The surface of small ribosomal subunit protein uS8, from the Patescibacteria group, poses a mixed chemical problem: charged side chains, nonpolar patches and exposed backbone lie close together, and a binder must compensate for the water it displaces from polar groups. Here the binder is an antibody Fv. All structures and outcomes are computed predictions, with no experiments behind them.

Target: MTDPISDMIIRIKNAAMAGNDVVSMPQSKIKVAIADKLKQRGVVSDIASRGKNVGKTLELTLARDEKGTYKFIDVRRVSKPGCRVYFSAHDIRPIMGGTGTLLISTPKGILFGHEARQEGVGGEPLFEIW

Starting design: VH: QVQLVESGGGLVKPGGSLRLSCVSSGFNFGSSGMSWVRQAPGGGLEWVANIWGFSDKGYYVDSVKGRFTSSRDNTKNSLFLQLNSLRAEDTGIYYCTRFYLTDFNWGQGTLVTVSS VL: DVVLTQSPLSLPVILGQPASISCRSSQSHDESDGFSLLNWFQQRPGQSPRRLIYKVSNRDSGVPERFSGSGSGTDFTLEISRVEAEDVGIYYCMQERGNFYTFGQGTKVEIK

Predicted structure:
Amino acid sequence: MTDPISDMIIRIKNAAMAGNDVVSMPQSKIKVAIADKLKQRGVVSDIASRGKNVGKTLELTLARDEKGTYKFIDVRRVSKPGCRVYFSAHDIRPIMGGTGTLLISTPKGILFGHEARQEGVGGEPLFEIW
Amino acid sequence: QVQLVESGGGLVKPGGSLRLSCVSSGFNFGSSGMSWVRQAPGGGLEWVANIWGFSDKGYYVDSVKGRFTSSRDNTKNSLFLQLNSLRAEDTGIYYCTRFYLTDFNWGQGTLVTVSS
Amino acid sequence: DVVLTQSPLSLPVILGQPASISCRSSQSHDESDGFSLLNWFQQRPGQSPRRLIYKVSNRDSGVPERFSGSGSGTDFTLEISRVEAEDVGIYYCMQERGNFYTFGQGTKVEIK
């Protein structure tokens, strides 16, 4: 079973471990949506689409702080195709004492966990990043 | 600017079928929650179905369960509603709607008329 | 099942005067699955609905300050402080409850 979200997460983690700022992957609409959220959080500094009409490549540039450190420590997949999970709005809790964040698919879109809680919606938790 | 354009409405006899489409632009379609809302001739609004962002998950109002199926094609920024076993009470204007966080948008609507 | 009841169903108004529409929910909100997510929509003649108010009292972008929402529990109100000619149309309350939406019957606002 292919899990494109897990593949995206693994590519980002591997690039950060290797010191490679640019991460490439096959483009898809969900990966673009996730990339946009990661840019909002400050994990990604730039998002680019490369290639032809079919088989486009998504390129992410990982953000660094003023000391050259990446803007995240780790990422954990939550709901998987073989083991789906649902959170109610009230199931959403702070991650790493509030320094991490959750991405969750809801009737109001793919949101950060705190956004979903504020909007009173539950959904399928995709992954956590801190 | 957000655009939602519905099509596929028309006149159909009871028991018939229609397929409605909603083509969108001006926002990230895949990350948005999408829904169908219908308006009866008397003006009443009724939520019909939703399809979550990038999810197979969605819900239907009881009066259409088993007859209506909504789907999305994220590669074409398109939302669909398959209307089967249509009844006179299904007559109305069908709106495509979009939710993202606090943002909410309506399309222009497409008219479905179910009449002998 | 939640039912939203609007009052009045027909509201003749005078230009420049205040107007008020009530929305009552048959049940208080279920705090285990949601919050008080009461919305108000306006539909001008010949147009699609548009949202005026979300989360009881927050005005949507571009909505004039003369529109305000209030309420709690089962009782909610939309107020127009000074009615203008462009305010003619049908107004709906809508409650988000968990992942479902319920609309009121609508209130037709027209100028006397």

Numbering is sequential along each chain, rather than by an antibody scheme.

## Variant 1: heavy-chain S31I and W52V

In CDR-H1, heavy-chain S31 touches target I110 and shares a backbone hydrogen bond with it. In CDR-H2, W52 lies against target Y86, T106, P107 and G123. Built from the starting design, the double variant is predicted to be much the stronger binder and becomes the running best.

I31 keeps serine's contacts and adds target A33, while V52 sits against target S105, T106 and P107. Heavy-chain G53 gains a backbone hydrogen bond with target T106. Added nonpolar contact and a closer backbone fit may both help.

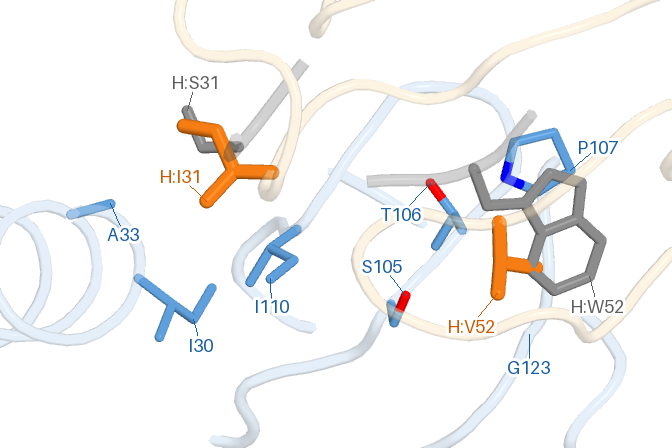
Heavy-chain S31I and W52V near target A33, P107 and I110, with old side chains gray, new ones orange and target residues blue. Throughout, dashed lines are the polar contacts of just the one model drawn; the text follows the consensus of the predictions, so the two can differ.

## Variant 2: heavy-chain K57D

Heavy-chain K57 in CDR-H2 rests against target Y86. K57D is expected to weaken binding greatly and is dropped.

The aspartate forms a salt bridge with target R84 but also approaches target E124, and the backbone bond to target T106 disappears. Repulsion and lost contacts probably outweigh the new ion pair.

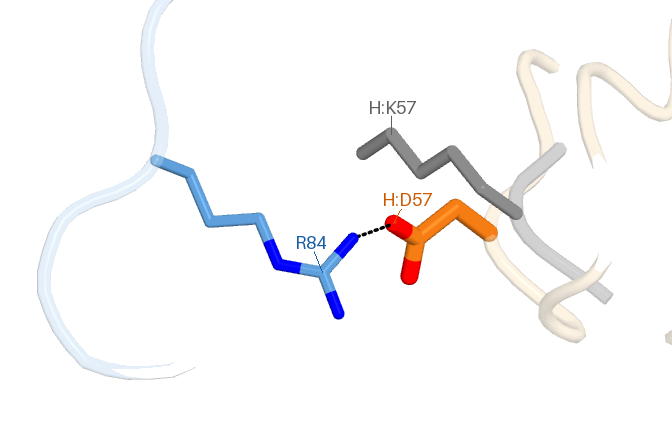
Heavy-chain K57D beside target R84, with the old binder laid onto the new pose.

## Variant 3: heavy-chain F54P and S55D, light-chain F35I and S36T

In CDR-H2, F54 contacts target I30 and S55 grazes target E124. Neither light-chain residue, both in CDR-L1, makes a lasting contact. With these substitutions, predicted association is favored over the running best, and all four carry forward.

The pose shifts. P54 nestles among target I5, I30, E124 and L126, while heavy-chain D55 and D56 pair with target R84 and K29, respectively. Light-chain I35 reaches target G120, but T36 stays unengaged. Better shape and charge matching plausibly contribute together.

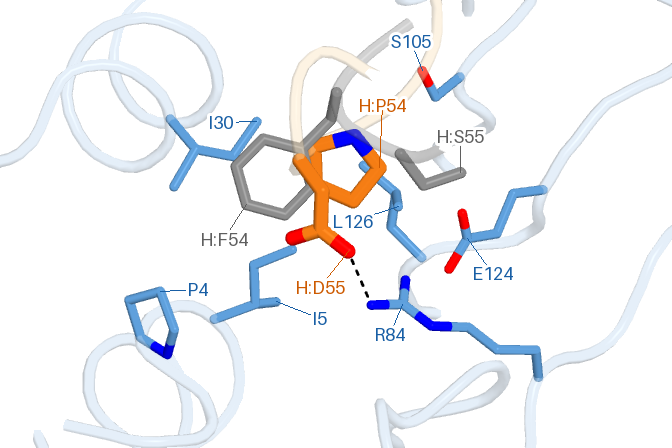
Heavy-chain F54P and S55D with target I5, I30, R84, E124 and L126.

## Variant 4: heavy-chain S32N

Heavy-chain S32 in CDR-H1 only brushes target G109. Owing to S32N, the modelled complex weakens sharply, so serine stays.

No reliable pose emerges. There may be too little room for a larger side chain beside the target backbone.

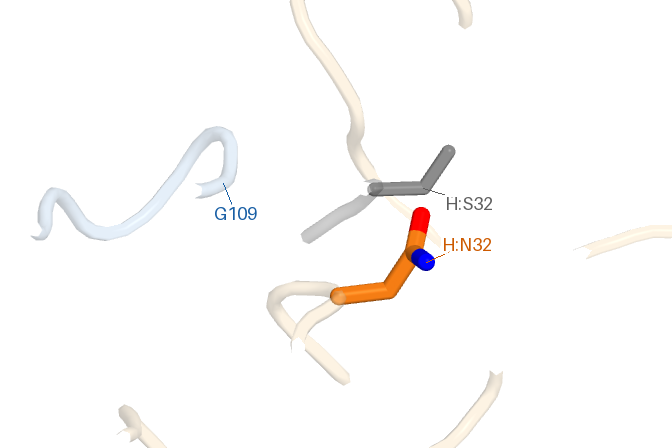
Heavy-chain S32N next to target G109.

## Variant 5: heavy-chain D55S

This reversion removes the CDR-H2 carboxylate that pairs with target R84. The variant behaves in prediction as a severely compromised binder, and D55 is retained.

Its placement on the target is uncertain. Serine was tolerated in earlier designs, so the shifted pose seems to depend on this salt bridge.

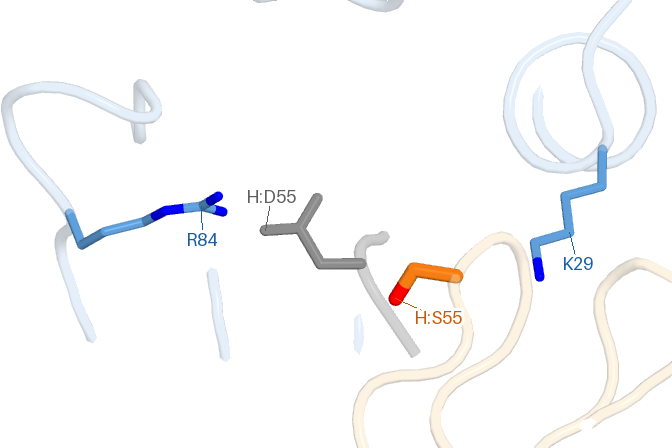
Heavy-chain D55S laid onto the earlier pose, near target K29 and R84.

## Variant 6: heavy-chain G33D

Heavy-chain G33 in CDR-H1 skims target P107, K108 and G109. Predicted binding places G33D far below the running best.

No dependable pose is found. Glycine probably permits a close approach that leaves no space for a charged side chain.

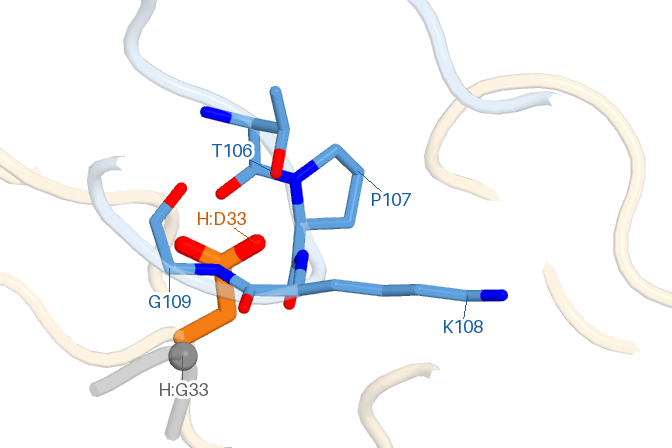
Heavy-chain G33D laid onto the earlier pose, along target T106 through G109.

## Variant 7: heavy-chain G53N and F99Q, light-chain E31N and D33A

The heavy-chain G53 backbone hydrogen-bonds to target S105, and F99 in CDR-H3 lies against target K108. Light-chain E31 grazes target G120, while D33 hydrogen-bonds to target H90 and pairs with target R117. Built from the running best, this variant is predicted to be by far the weaker binder.

N53 and Q99 keep the same partners, and N31 settles against target G120. However, light-chain A33 loses both polar interactions, and heavy-chain P54 and D56 also shed contacts. The missing carboxylate is a plausible cause, though it is not tested alone.

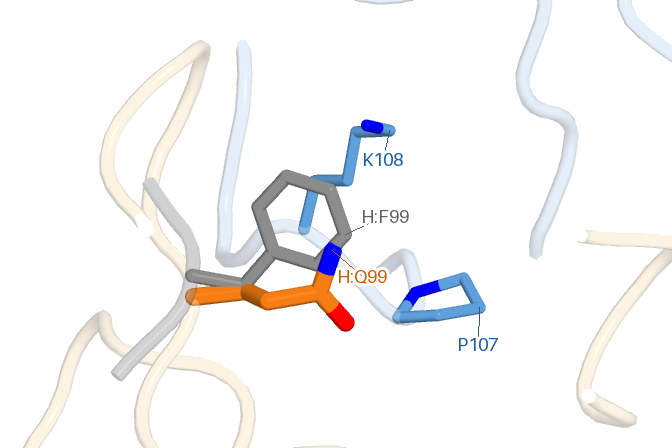
Heavy-chain F99Q with target P107 and K108.

## Variant 8: heavy-chain L101R, light-chain E31Y

Heavy-chain L101 in CDR-H3 touches target L111 and E115 and makes a backbone hydrogen bond with target K108. Light-chain E31 has only marginal contact with target G120. The pair is expected to weaken binding substantially and is discarded.

The binding geometry is unresolved. Arginine may suit leucine's partly nonpolar seat poorly despite nearby target acids, but the bulky tyrosine could also be responsible.

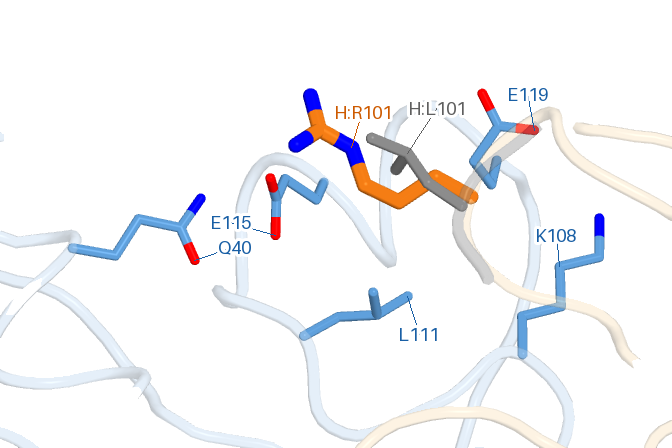
Heavy-chain L101R laid onto the earlier pose, near target K108, L111, E115 and E119.

## Variant 9: heavy-chain Y100R

Heavy-chain Y100 in CDR-H3 hydrogen-bonds to target K37 and leans on target L111. For the binder carrying Y100R, computed association is strongly disfavored relative to the running best.

Arginine instead contacts target K108 and forms a salt bridge with target E119, while CDR-H2 loses contacts with target S105, E124 and L126. The new pairing appears to come at the cost of the fit elsewhere.

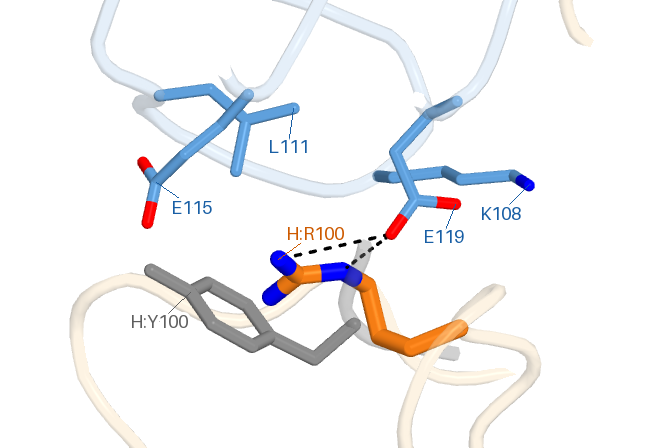
Heavy-chain Y100R near target K108, L111 and E119, with the old binder laid onto the new pose.

## Variant 10: heavy-chain I31S, light-chain I35Y

Heavy-chain I31 touches target A33 and K37 and bonds to the target I110 backbone. Light-chain I35 meets target G120. With both substitutions, the predicted complex weakens markedly, so the isoleucines stay.

No trustworthy pose results. Lost nonpolar contact from serine or crowding from tyrosine could each account for this.

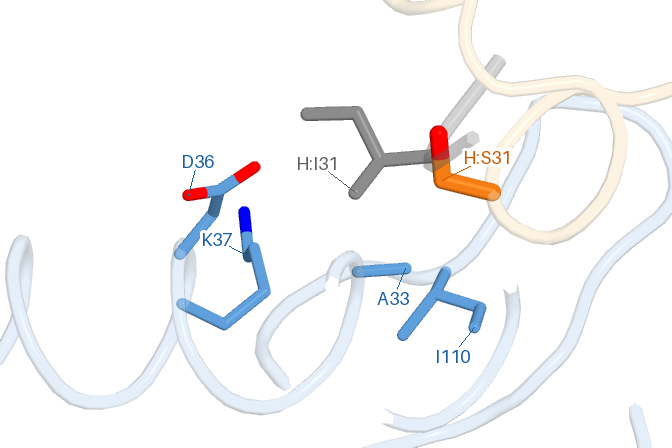
Heavy-chain I31S with target A33, D36, K37 and I110.

## Variant 11: heavy-chain D56E and Y100R

Heavy-chain D56 pairs with target K29, and Y100 engages target K37 and L111. This variant is modelled as a heavily compromised binder and is set aside.

In a shifted pose, E56 preserves its salt bridge and R100 again pairs with target E119. The same CDR-H2 contacts vanish as with Y100R alone, suggesting that the longer acid cannot offset the arginine.

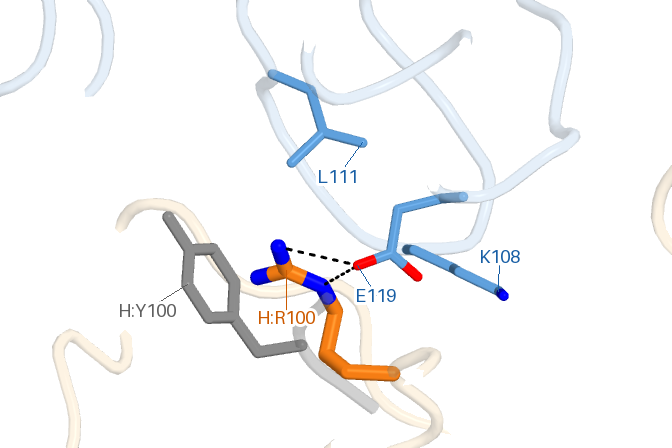
Heavy-chain Y100R beside target K108, L111 and E119, with the old binder laid onto the new pose.

## Variant 12: heavy-chain P54L

Heavy-chain P54 contacts target I5, I30, E124 and L126. Predicted binding puts P54L below the running best.

Leucine keeps target I30 but trades the others for target I34 and I110, resembling the starting phenylalanine. The compact proline ring, or the loop shape it imposes, probably matters more than hydrophobic bulk.

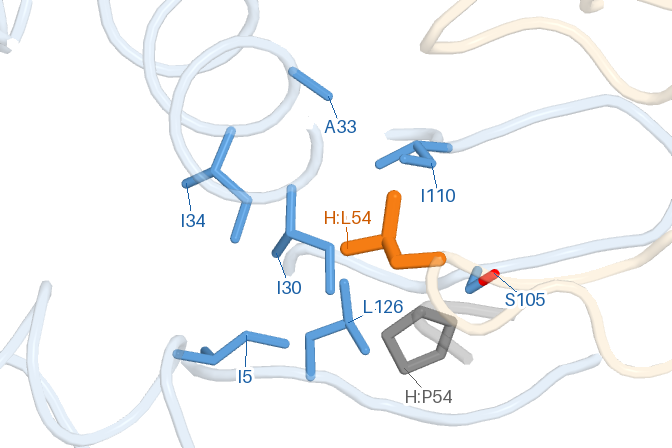
Heavy-chain P54L among target I5, I30, I34, I110 and L126.

## Variant 13: heavy-chain G30W, S32F, G33Y and F99Y

Heavy-chain G30 brushes target A33 and I110, S32 and G33 skim the target's P107 to G109 loop, and F99 contacts target K108. Made from the running best, this variant is predicted to be a far weaker binder.

It cannot be placed reliably. Three new rings in CDR-H1 probably obstruct the approach, although individual effects cannot be separated.

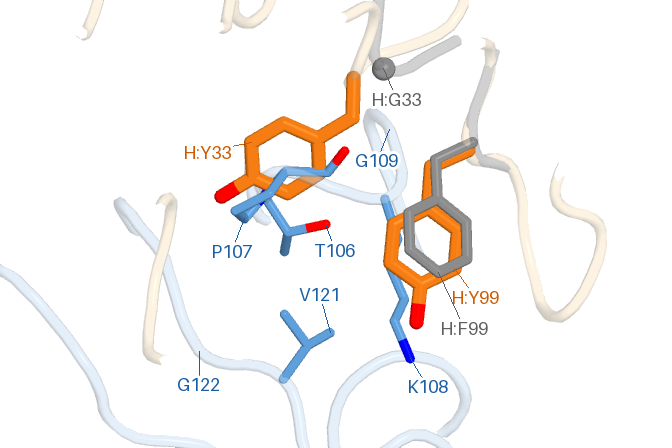
Heavy-chain F99Y and G33Y laid onto the earlier pose, near target T106 through G109.

## Variant 14: heavy-chain G33F, light-chain D33Q

Heavy-chain G33 borders that same target loop, while light-chain D33 engages target H90 and R117. Together, the substitutions are expected to weaken binding severely, and neither is kept.

The pose is again uncertain. Crowding would fit the other replacements of this glycine, and losing the light-chain charge may add to the cost.

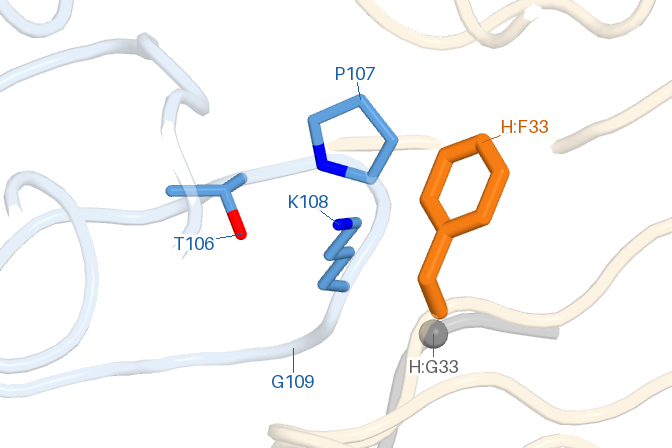
Heavy-chain G33F laid onto the earlier pose, beside target T106 through G109.

## Variant 15: light-chain Y101L

Light-chain Y101 in CDR-L3 scarcely reaches target P107. With Y101L, predicted association is favored over the running best, and the substitution carries forward.

Leucine makes no persistent target contact, though light-chain K55 now rests against target E119. The contacts do not clearly explain the gain, which may be indirect.

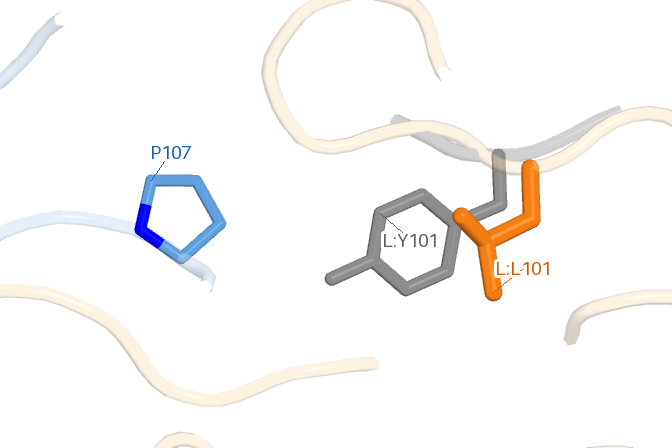
Light-chain Y101L near target P107.

## Variant 16: light-chain N99F

Light-chain N99, also in CDR-L3, lightly touches target P107. Owing to N99F, the modelled complex weakens, so asparagine remains.

The ring contacts target Y86 and P107, but heavy-chain P54 loses target E124. The added bulk may unsettle the fit of CDR-H2.

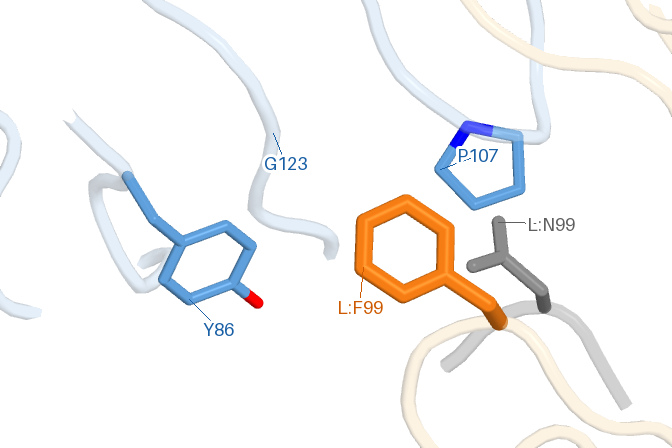
Light-chain N99F with target Y86, P107 and G123.

## What the target favors

The best design overall is variant 15, predicted to bind far better than the start, with a confidently modelled interface. It carries heavy-chain S31I, W52V, F54P and S55D, and light-chain F35I, S36T and Y101L.

Final design: VH: QVQLVESGGGLVKPGGSLRLSCVSSGFNFGISGMSWVRQAPGGGLEWVANIVGPDDKGYYVDSVKGRFTSSRDNTKNSLFLQLNSLRAEDTGIYYCTRFYLTDFNWGQGTLVTVSS VL: DVVLTQSPLSLPVILGQPASISCRSSQSHDESDGITLLNWFQQRPGQSPRRLIYKVSNRDSGVPERFSGSGSGTDFTLEISRVEAEDVGIYYCMQERGNFLTFGQGTKVEIK

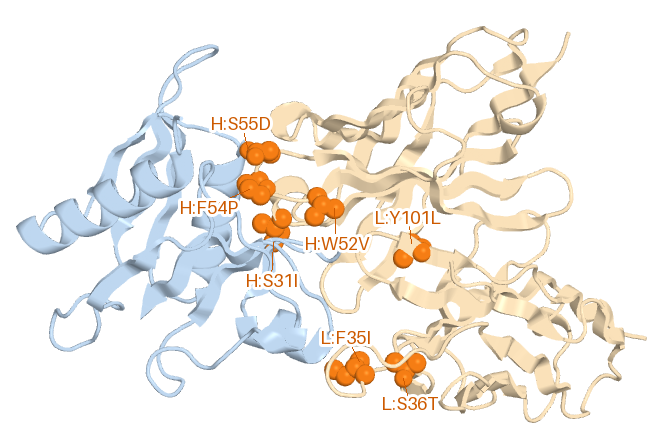
The final complex, with the target pale blue, the binder pale orange and side chains that differ from the start as orange spheres.

The predictions favor a close-fitting heavy chain whose positions 31, 53 and 101 use their backbones to hydrogen-bond with target I110, S105 and K108. The preferred design has aliphatic side chains at heavy-chain 31, 52 and 101, proline at 54 against target I5, I30 and L126, and tyrosine at 100 against target K37 and L111. Small residues suit heavy-chain 32 and 33.

Around this center, the favored charges complement the target's: heavy-chain D55 and D56 meet target R84 and K29, and light-chain D33, K55 and E96 meet target R117, E119 and K108. Of these, only D55 is tested alone.

The predictions disfavor enlarging heavy-chain 32 or 33, an acid at heavy-chain 57, arginine at heavy-chain 100 and phenylalanine at light-chain 99. A new salt bridge or ring contact tends not to pay when established CDR-H2 contacts are lost in exchange.